Interviewer: How does an antibody grip a patch where aromatic rings and loop backbone lie among lysines and acidic side chains? That is the problem on the MATH domain of Arabidopsis thaliana At3g58240.

The target sequence is: DNKFTWVIKNFCSVSPKPIYSDQFLIGGNKWHILAYSKKRDGHQFLCLDLELVDCEFLPSEWRKVVKVSFTVVNFFSKKLSRQIGLKHCFNKKERSKGGSLFHLSELTDKKSGFLVDGEVEIVAQI

The starting antibody Fv is: VH: EVQLVQSGAEVKKPGESLKISCKGSGYDETFSQVGWVRQMPGKGLEWMGIIFENGTRIRYSPSFQGQVTISADKSITTAYLQWSSLKASDTAMYYCARGVEVDDVLVFALWGQGTLVTVSS VL: DIVMTQTPLSSPVTLGQPASISCRSSQSVEASNGDNMLSWLQQRPGQPPRLLIYEASNRLSGVPDRFSGSGAGTDFTLKISRVEAEDVGVYYCMQRLQSPITFGGGTKVEIK

In silico complex, binder last:
């Protein structure tokens, strides 16, 4: 299985301080997702980072080029979902990759289809 | 050919448990949203709840919260509706409905044939 | 919850004549992108529901063109231009703007 689903509860209270998903195993590696808010150019964003967990148990020269896509799921339609892809060569020194920015104004609009009962659904696909 | 096939009619006594199923085909690669709908004899349609694409996220209509359990097995594209203790008032026809992408819009275009549940002493 | 109110409760119609069914929601079912998240379903006697119209006015493939939907916001109409015997049944509107999904009470179309 190459997908992990994270439902972020009480989404309107996401802060600049990261919150962490449960850890998950994909492709023989353990990961988690960091979620936090960020202000850029007058707009608030949800930021999603992928981070390698327990990397001290990997061989010293281990490395892997990983493509991850983050999808913020839309209740109305798959086409309305927002997807951002990242590519990174993970190793024991480079265990985290950020750069996914999703407009918070859209995600917190109750009529946009992203916010359902105060929750937002994230799917990571590696 | 896309189909939703529900489990067969049930005759039960009050206090008994029951689990009915709704199995999809033709959309195996994507488990979509599945809703359950109750129709009491001679009455209209009532939305009971919905299970989302991941097969674990569930939202119940308030009047059904705590009254039934919705679940799924994504590996066989099957959704379930379950009672731990049936009441005579649970006598009804139960339909499942599945979300389908039509012109890039998710709509409940696919409906099961219905499962009649009769609960009587 | 968004309450959906249908009128009339019963619509007896002479074969070949038009029928018009109204659905009113307690609050707007218009999404932020302008789409009205309103569907129309048909339930023939003894049969499961069948989707006819989605997003207020879009006819599902295979639905006869005598069925048309219109409206926006809180007021919606389903029209059958020439009622046929196979159109007998109960018609429901359904909103999908917000959880929980809710139905109208139904409108019975019958031949008089």
């Amino acid at each position: 299985d190459n997908k992990f689903t994270w439902v972020i509860k009480n989404f309107c209270s996401v802060s600049p301080k990261p919150i962490y998903s449960d850890q998950f195993l994909i492709g023989g590696n353990k990961w988690h997702i960091l979620a936090y808010s960020k202000k850029r150019d007058g707009h608030q964003f949800l930021c999603l980072d992928l981070e390698l967990v327990d990397c001290e148990f990997l061989p010293s020269e281990w490395r892997k080029v990983v493509k991850v896509s983050f999808t913020v799921v839309n209740f109305f339609s798959k086409k309305l979902s927002r997807q951002i892809g990242l590519k990174h060569c993970f190793n024991k020194k480079e265990r985290s990759k950020g750069g996914s920015l999703f407009h918070l104004s859209e995600l917190t609009d109750k009529k946009s289809g992203f916010l359902v009962d105060g929750e937002v659904e994230i799917v990571a696909q590696i | 050919e896309v189909q939703l096939v529900q489990s067969g009619a049930e005759v039960k006594k009050p206090g008994e448990s029951l689990k009915i199923s709704c199995k999809g085909s033709g959309y195996d690669e994507t488990f979509s949203q599945v809703g359950w709908v109750r129709q009491m004899p001679g009455k209209g349609l009532e939305w009971m709840g919905i299970i989302f694409e991941n097969g674990t996220r569930i939202r119940y209509s308030p009047s059904f919260q705590g009254q039934v359990t919705i679940s799924a097995d994504k590996s066989i594209t099957t959704a379930y509706l379950q009672w731990s203790s049936l009441k005579a008032s649970d006598t009804a026809m139960y339909y499942c409905a599945r979300g389908v992408e039509v012109d890039d819009v998710l709509v409940f275009a696919l409906w099961g044939q219905g499962t009649l549940v009769t609960v009587s002493s | 919850d968004i309450v959906m109110t249908q009128t009339p409760l019963s619509s007896p119609v002479t074969l070949g004549q038009p029928a018009s069914i109204s659905c009113r929601s307690s609050q707007s079912v218009e999404a932020s992108n302008g789409d009205n998240m309103l569907s129309w379903l048909q339930q023939r006697p003894g049969q499961p529901p069948r989707l006819l119209i989605y997003e207020a006015s879009n006819r599902l493939s295979g639905v006869p063109d005598r069925f048309s939907g219109s409206g926006a916001g809180t007021d919606f109409t389903l029209k059958i231009s020439r009622v046929e015997a196979e159109d007998v049944g109960v018609y429901y509107c359904m909103q999908r703007l917000q959880s929980p999904i809710t139905f109208g009470g139904g409108t019975k179309v019958e031949i008089k």

Designer: It has to reconcile nonpolar packing with hydrogen bonding and charge. All structures and binding effects here are predicted by computation, not measured. Numbering runs sequentially along each chain.

Interviewer: What do heavy-chain Q33S and light-chain R96Y do together?

Designer: Gln33, in CDR-H1, grazes target Phe75. Arg96, in CDR-L3, lies against that residue and hydrogen-bonds to the backbone of target Phe75 and Phe76. The variant ranks far worse, with no reliable pose. Tyrosine may be unable to replace arginine's bonds, but neither change is isolated.

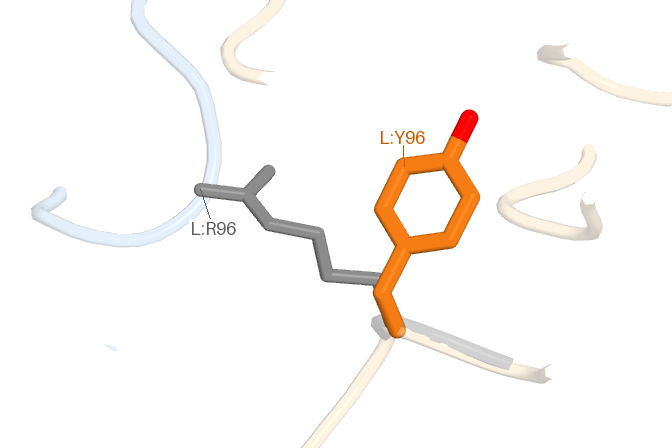
Light-chain R96Y, with the parent overlaid on the variant's pose: old side chain gray, new orange, and target residues blue wherever a close-up includes them. Only one of the repeated predictions is pictured each time, with dashes for its possible hydrogen bonds; the text counts only contacts that most of the models share.

Interviewer: And heavy-chain Q33Y, E53P and N54S with light-chain R96I?

Designer: In CDR-H2, Glu53 has no stable contact and Asn54 rests on target Thr5. This also ranks far worse, and its placement is uncertain. Isoleucine's side chain cannot hydrogen-bond, and proline might distort the loop.

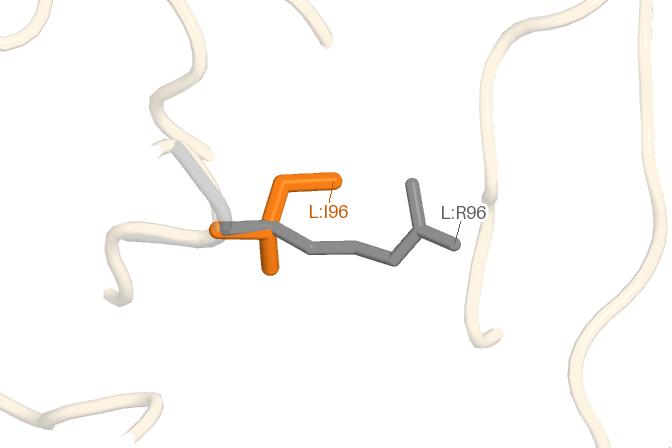
Light-chain R96I, with the parent overlaid on the variant's pose.

Interviewer: What about heavy-chain E29L with Q33Y?

Designer: Glu29, in CDR-H1, has no lasting hold on the target. The pair ranks worse, and without a dependable pose the contacts cannot say why.

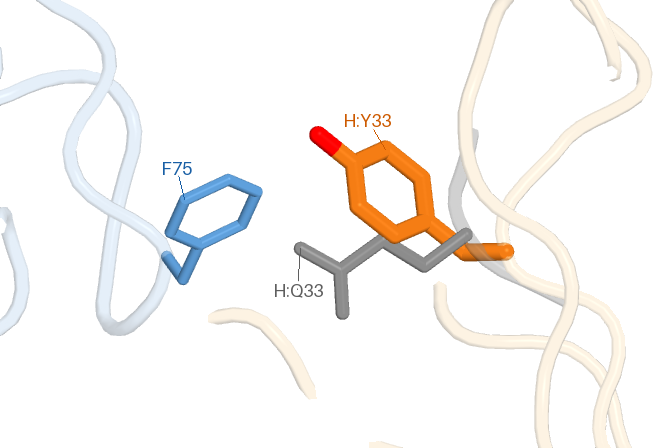
Heavy-chain Q33Y beside target Phe75.

Interviewer: How does light-chain S99Y fare?

Designer: Ser99, in CDR-L3, skims target Val116 and Asp117. The variant probably ranks worse. Tyrosine packs against Val116, but light-chain Arg96 loses its contacts with target Phe75, so the large ring may disturb its neighbors.

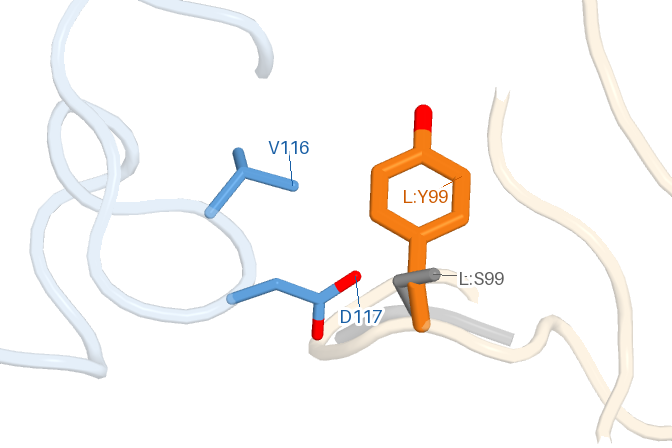
Light-chain S99Y with target Val116 and Asp117.

Interviewer: Suppose heavy-chain N54S and V105S join light-chain E30V and R96I?

Designer: Val105, in CDR-H3, brushes target Phe76 and Ser77, while Glu30, in CDR-L1, just reaches target Lys111. The combination ranks far worse and has no settled pose. Losing Arg96 is again a suspect, though one among four.

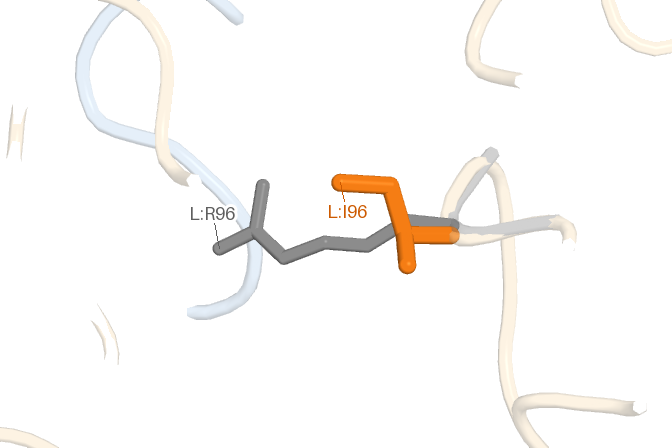
Light-chain R96I, with the parent superimposed on this variant's pose.

Interviewer: What happens with light-chain L97E alone?

Designer: Leu97, in CDR-L3, lies against target Lys111. Glutamate ranks far worse, leaving no trustworthy pose. An acid beside lysine sounds attractive, but lysine also has a long hydrocarbon stem, and this spot likely needs nonpolar packing.

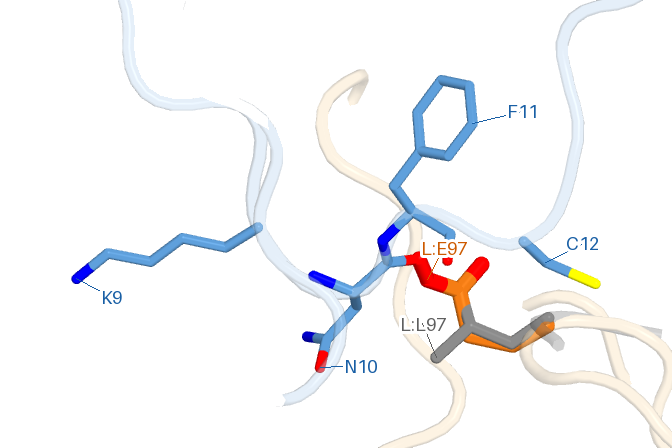
Light-chain L97E, with the parent overlaid on the variant's pose, near target Lys9, Asn10, Phe11 and Cys12.

Interviewer: And heavy-chain D104A?

Designer: Asp104, in CDR-H3, packs and forms a salt bridge with target Lys79, and its backbone bonds to target Ser77. The ranking is about the same. Alanine keeps the packing and backbone bond, suggesting the salt bridge adds little.

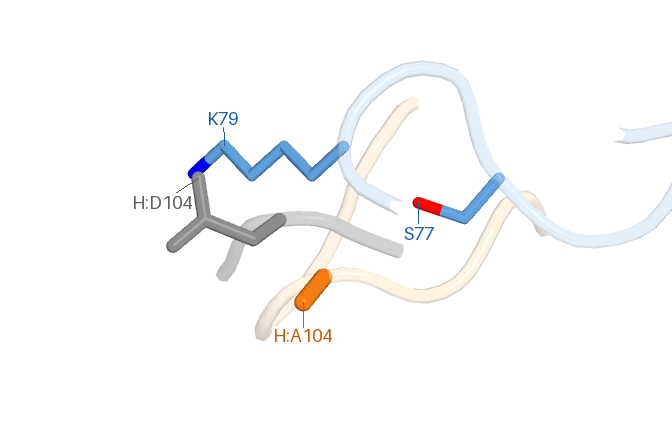
Heavy-chain D104A with target Ser77 and Lys79.

Interviewer: What does heavy-chain V105S do by itself?

Designer: Replacing this valine at the edge of target Phe76 and Ser77 ranks slightly worse. Serine touches both just as lightly. The cost may lie in shifts elsewhere, including lost packing on target Val7 and Phe75.

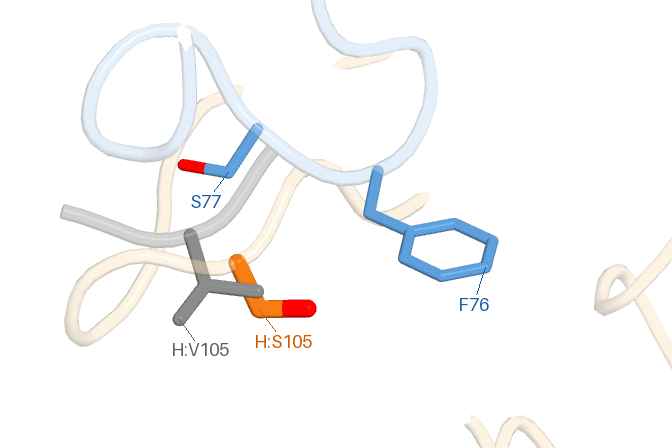
Heavy-chain V105S with target Phe76 and Ser77.

Interviewer: How about light-chain N33I with R96V?

Designer: Asn33, in CDR-L1, has only glancing contact with target Leu80. This pair ranks far worse and cannot be placed reliably. Every variant so far lacking Arg96 does likewise, which points to the arginine without isolating it.

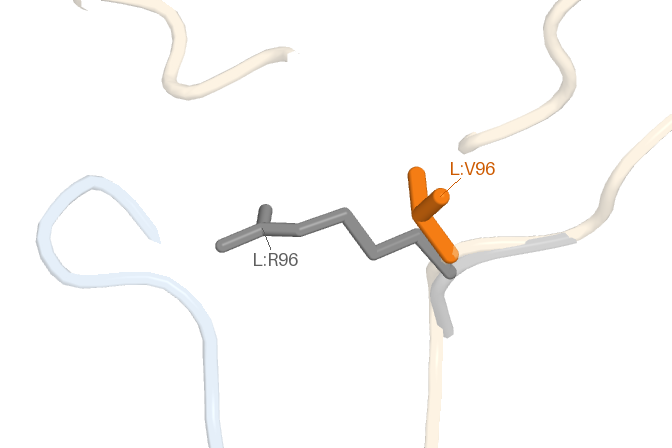
Light-chain R96V, with the parent overlaid on the variant's pose.

Interviewer: And just heavy-chain Q33Y and N54S?

Designer: The original residues meet target Phe75 and Thr5, respectively. The variant ranks about level, so the start remains the parent sequence. Tyr33 and heavy-chain Ile50 now press on Phe75, and Ser54 stays on Thr5. However, light-chain Arg96 loses its bonds to the target backbone, perhaps cancelling the gain.

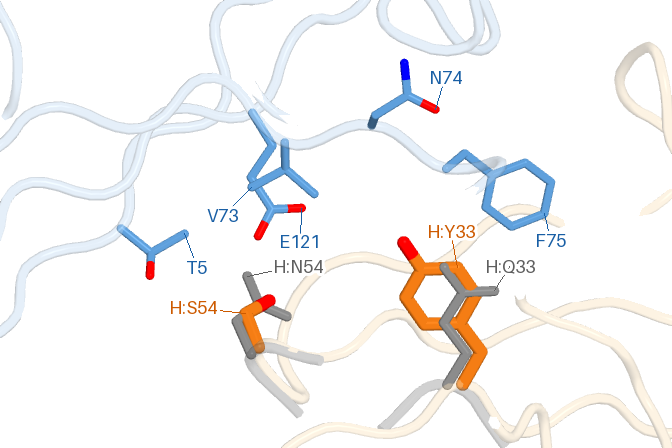
Heavy-chain Q33Y and N54S with target Thr5, Val73, Asn74, Phe75 and Glu121.

Interviewer: What of heavy-chain E29L, F31E and V105S with light-chain S99L?

Designer: Phe31, in CDR-H1, lacks a steady partner, as does Glu29, while Val105 and Ser99 touch the target only lightly. This ranks better, and all four changes enter the parent sequence. Leu99 packs against target Phe75, Val116 and Asp117. Glu31 grazes target Lys78, Ser105 stays peripheral, and Leu29 makes no stable contact. Leucine at 99 plausibly fits this partly nonpolar patch better than small serine or bulky tyrosine, but the gain belongs to the group.

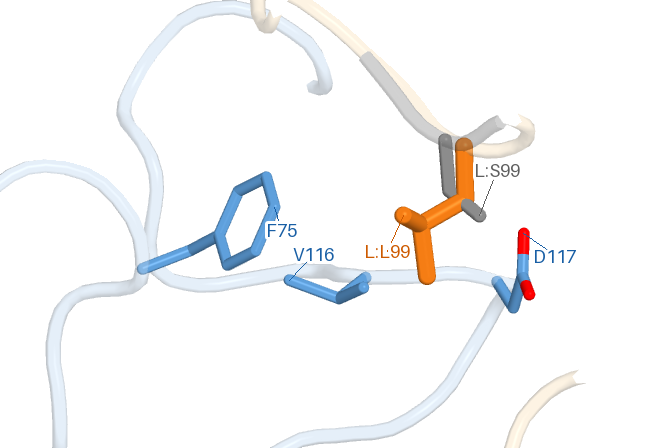
Light-chain S99L with target Phe75, Val116 and Asp117.

Interviewer: On that parent sequence, what do heavy-chain Q33Y and light-chain D35K do?

Designer: Gln33 by now rests on target Phe75, while Asp35, in CDR-L1, has no regular contact. The pair ranks better and is carried forward. Tyr33 and heavy-chain Ile50 pack around Phe75, light-chain Arg96 gives up its packing there, and heavy-chain Glu31 pairs with target Lys3. Lys35 finds no steady partner. Aromatic packing may help, but earlier variants with Tyr33 show no gain, so any benefit seems to depend on context.

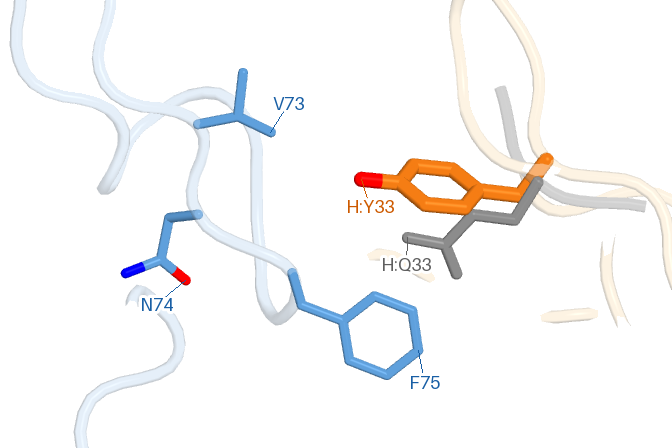
Heavy-chain Q33Y with target Val73, Asn74 and Phe75.

Interviewer: What follows from heavy-chain L106N with light-chain R96I?

Designer: Leu106, in CDR-H3, bonds backbone to backbone with target Phe76, and Arg96 still holds the backbone of target Phe75 and Phe76. The result ranks worse. Asn106 keeps its bond, but Ile96 scarcely reaches either phenylalanine. A new bond from heavy-chain Tyr33 to the Phe75 backbone apparently falls short of compensating.

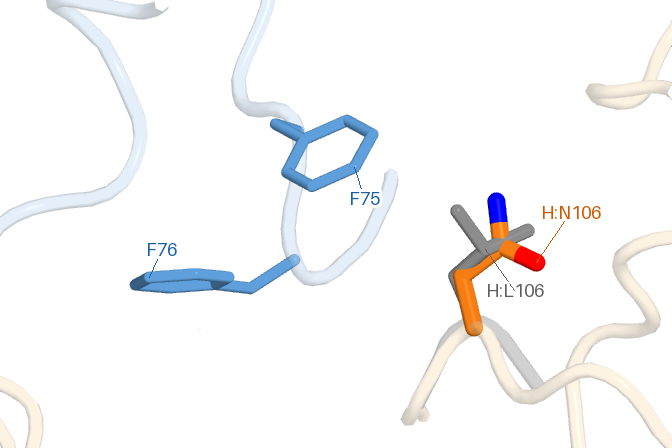
Heavy-chain L106N with target Phe75 and Phe76.

Interviewer: And heavy-chain R59H?

Designer: Arg59, in CDR-H2, forms salt bridges with target Asp117 and Glu119 but sits near positively charged target Lys9. The ranking hardly moves, and arginine stays. Histidine packs and hydrogen-bonds with Asp117, which, along with reduced repulsion, may offset the lost bridges.

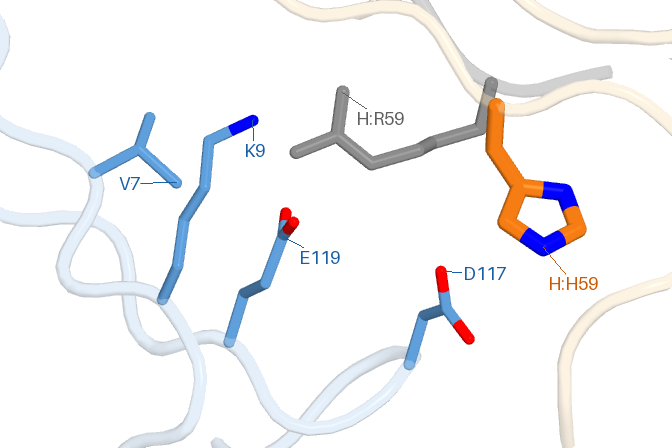
Heavy-chain R59H with target Val7, Lys9, Asp117 and Glu119.

Interviewer: How does heavy-chain N54S do alone?

Designer: In this parent sequence, Asn54 hydrogen-bonds to target Thr5. Serine ranks slightly better and is kept. It packs against Thr5 without that bond. A smaller side chain may sit more easily against the strand, though the contacts offer no clear explanation.

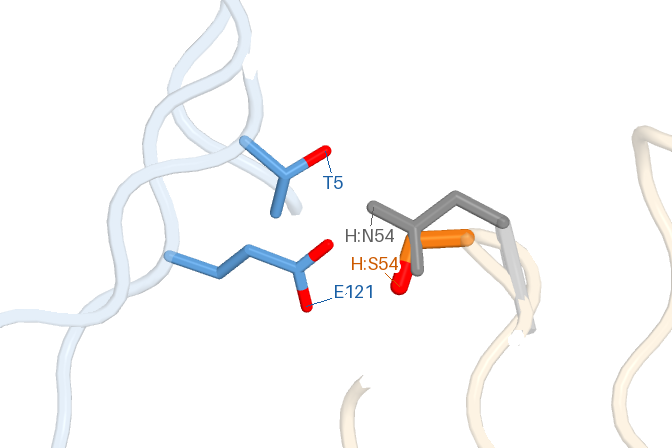
Heavy-chain N54S with target Thr5 and Glu121.

Interviewer: Which design ranks best overall?

Designer: The one carrying heavy-chain E29L, F31E, Q33Y, N54S and V105S with light-chain D35K and S99L. It ranks far better than the start, and its interface is predicted with confidence.

Its sequence is: VH: EVQLVQSGAEVKKPGESLKISCKGSGYDLTESYVGWVRQMPGKGLEWMGIIFESGTRIRYSPSFQGQVTISADKSITTAYLQWSSLKASDTAMYYCARGVEVDDSLVFALWGQGTLVTVSS VL: DIVMTQTPLSSPVTLGQPASISCRSSQSVEASNGKNMLSWLQQRPGQPPRLLIYEASNRLSGVPDRFSGSGAGTDFTLKISRVEAEDVGVYYCMQRLQLPITFGGGTKVEIK

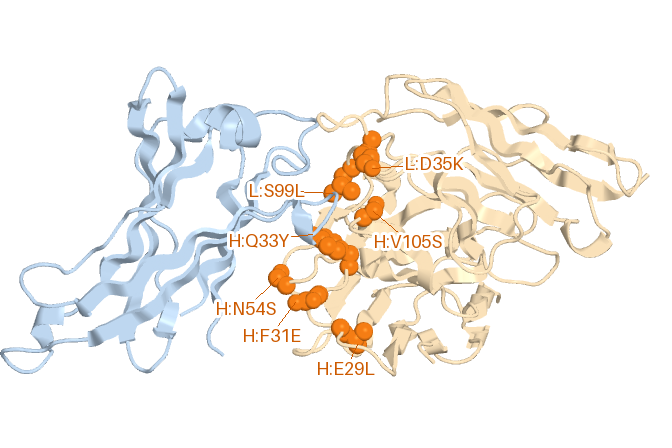
The whole final complex, with the target pale blue, the binder pale orange, and side chains that differ from the start as orange spheres.

Interviewer: So what does this target want from a binder?

Designer: The predictions favor a nonpolar enclosure for its two loop phenylalanines. Heavy-chain Tyr33, Ile50, Phe52 and Leu106 and light-chain Leu99 surround target Phe75, while light-chain Ala31, Met37 and Leu97 cover target Phe76. That loop's backbone takes hydrogen bonds from light-chain Arg96 and the backbone of heavy-chain Leu106.

Around this core, the favored design matches charges. Heavy-chain Arg57 and Arg59 face target Asp117, Glu119 and Glu121, while heavy-chain Glu31 and Asp104 meet target Lys78 and Lys79. The bridges from positions 59 and 104 appear replaceable, and serine has a slight edge at heavy-chain 54.

CDR-L3 looks less forgiving. The predictions favor keeping arginine at light-chain 96, although its replacements always come with other changes, and leucine at 97 and 99, while avoiding glutamate at 97 and probably tyrosine at 99.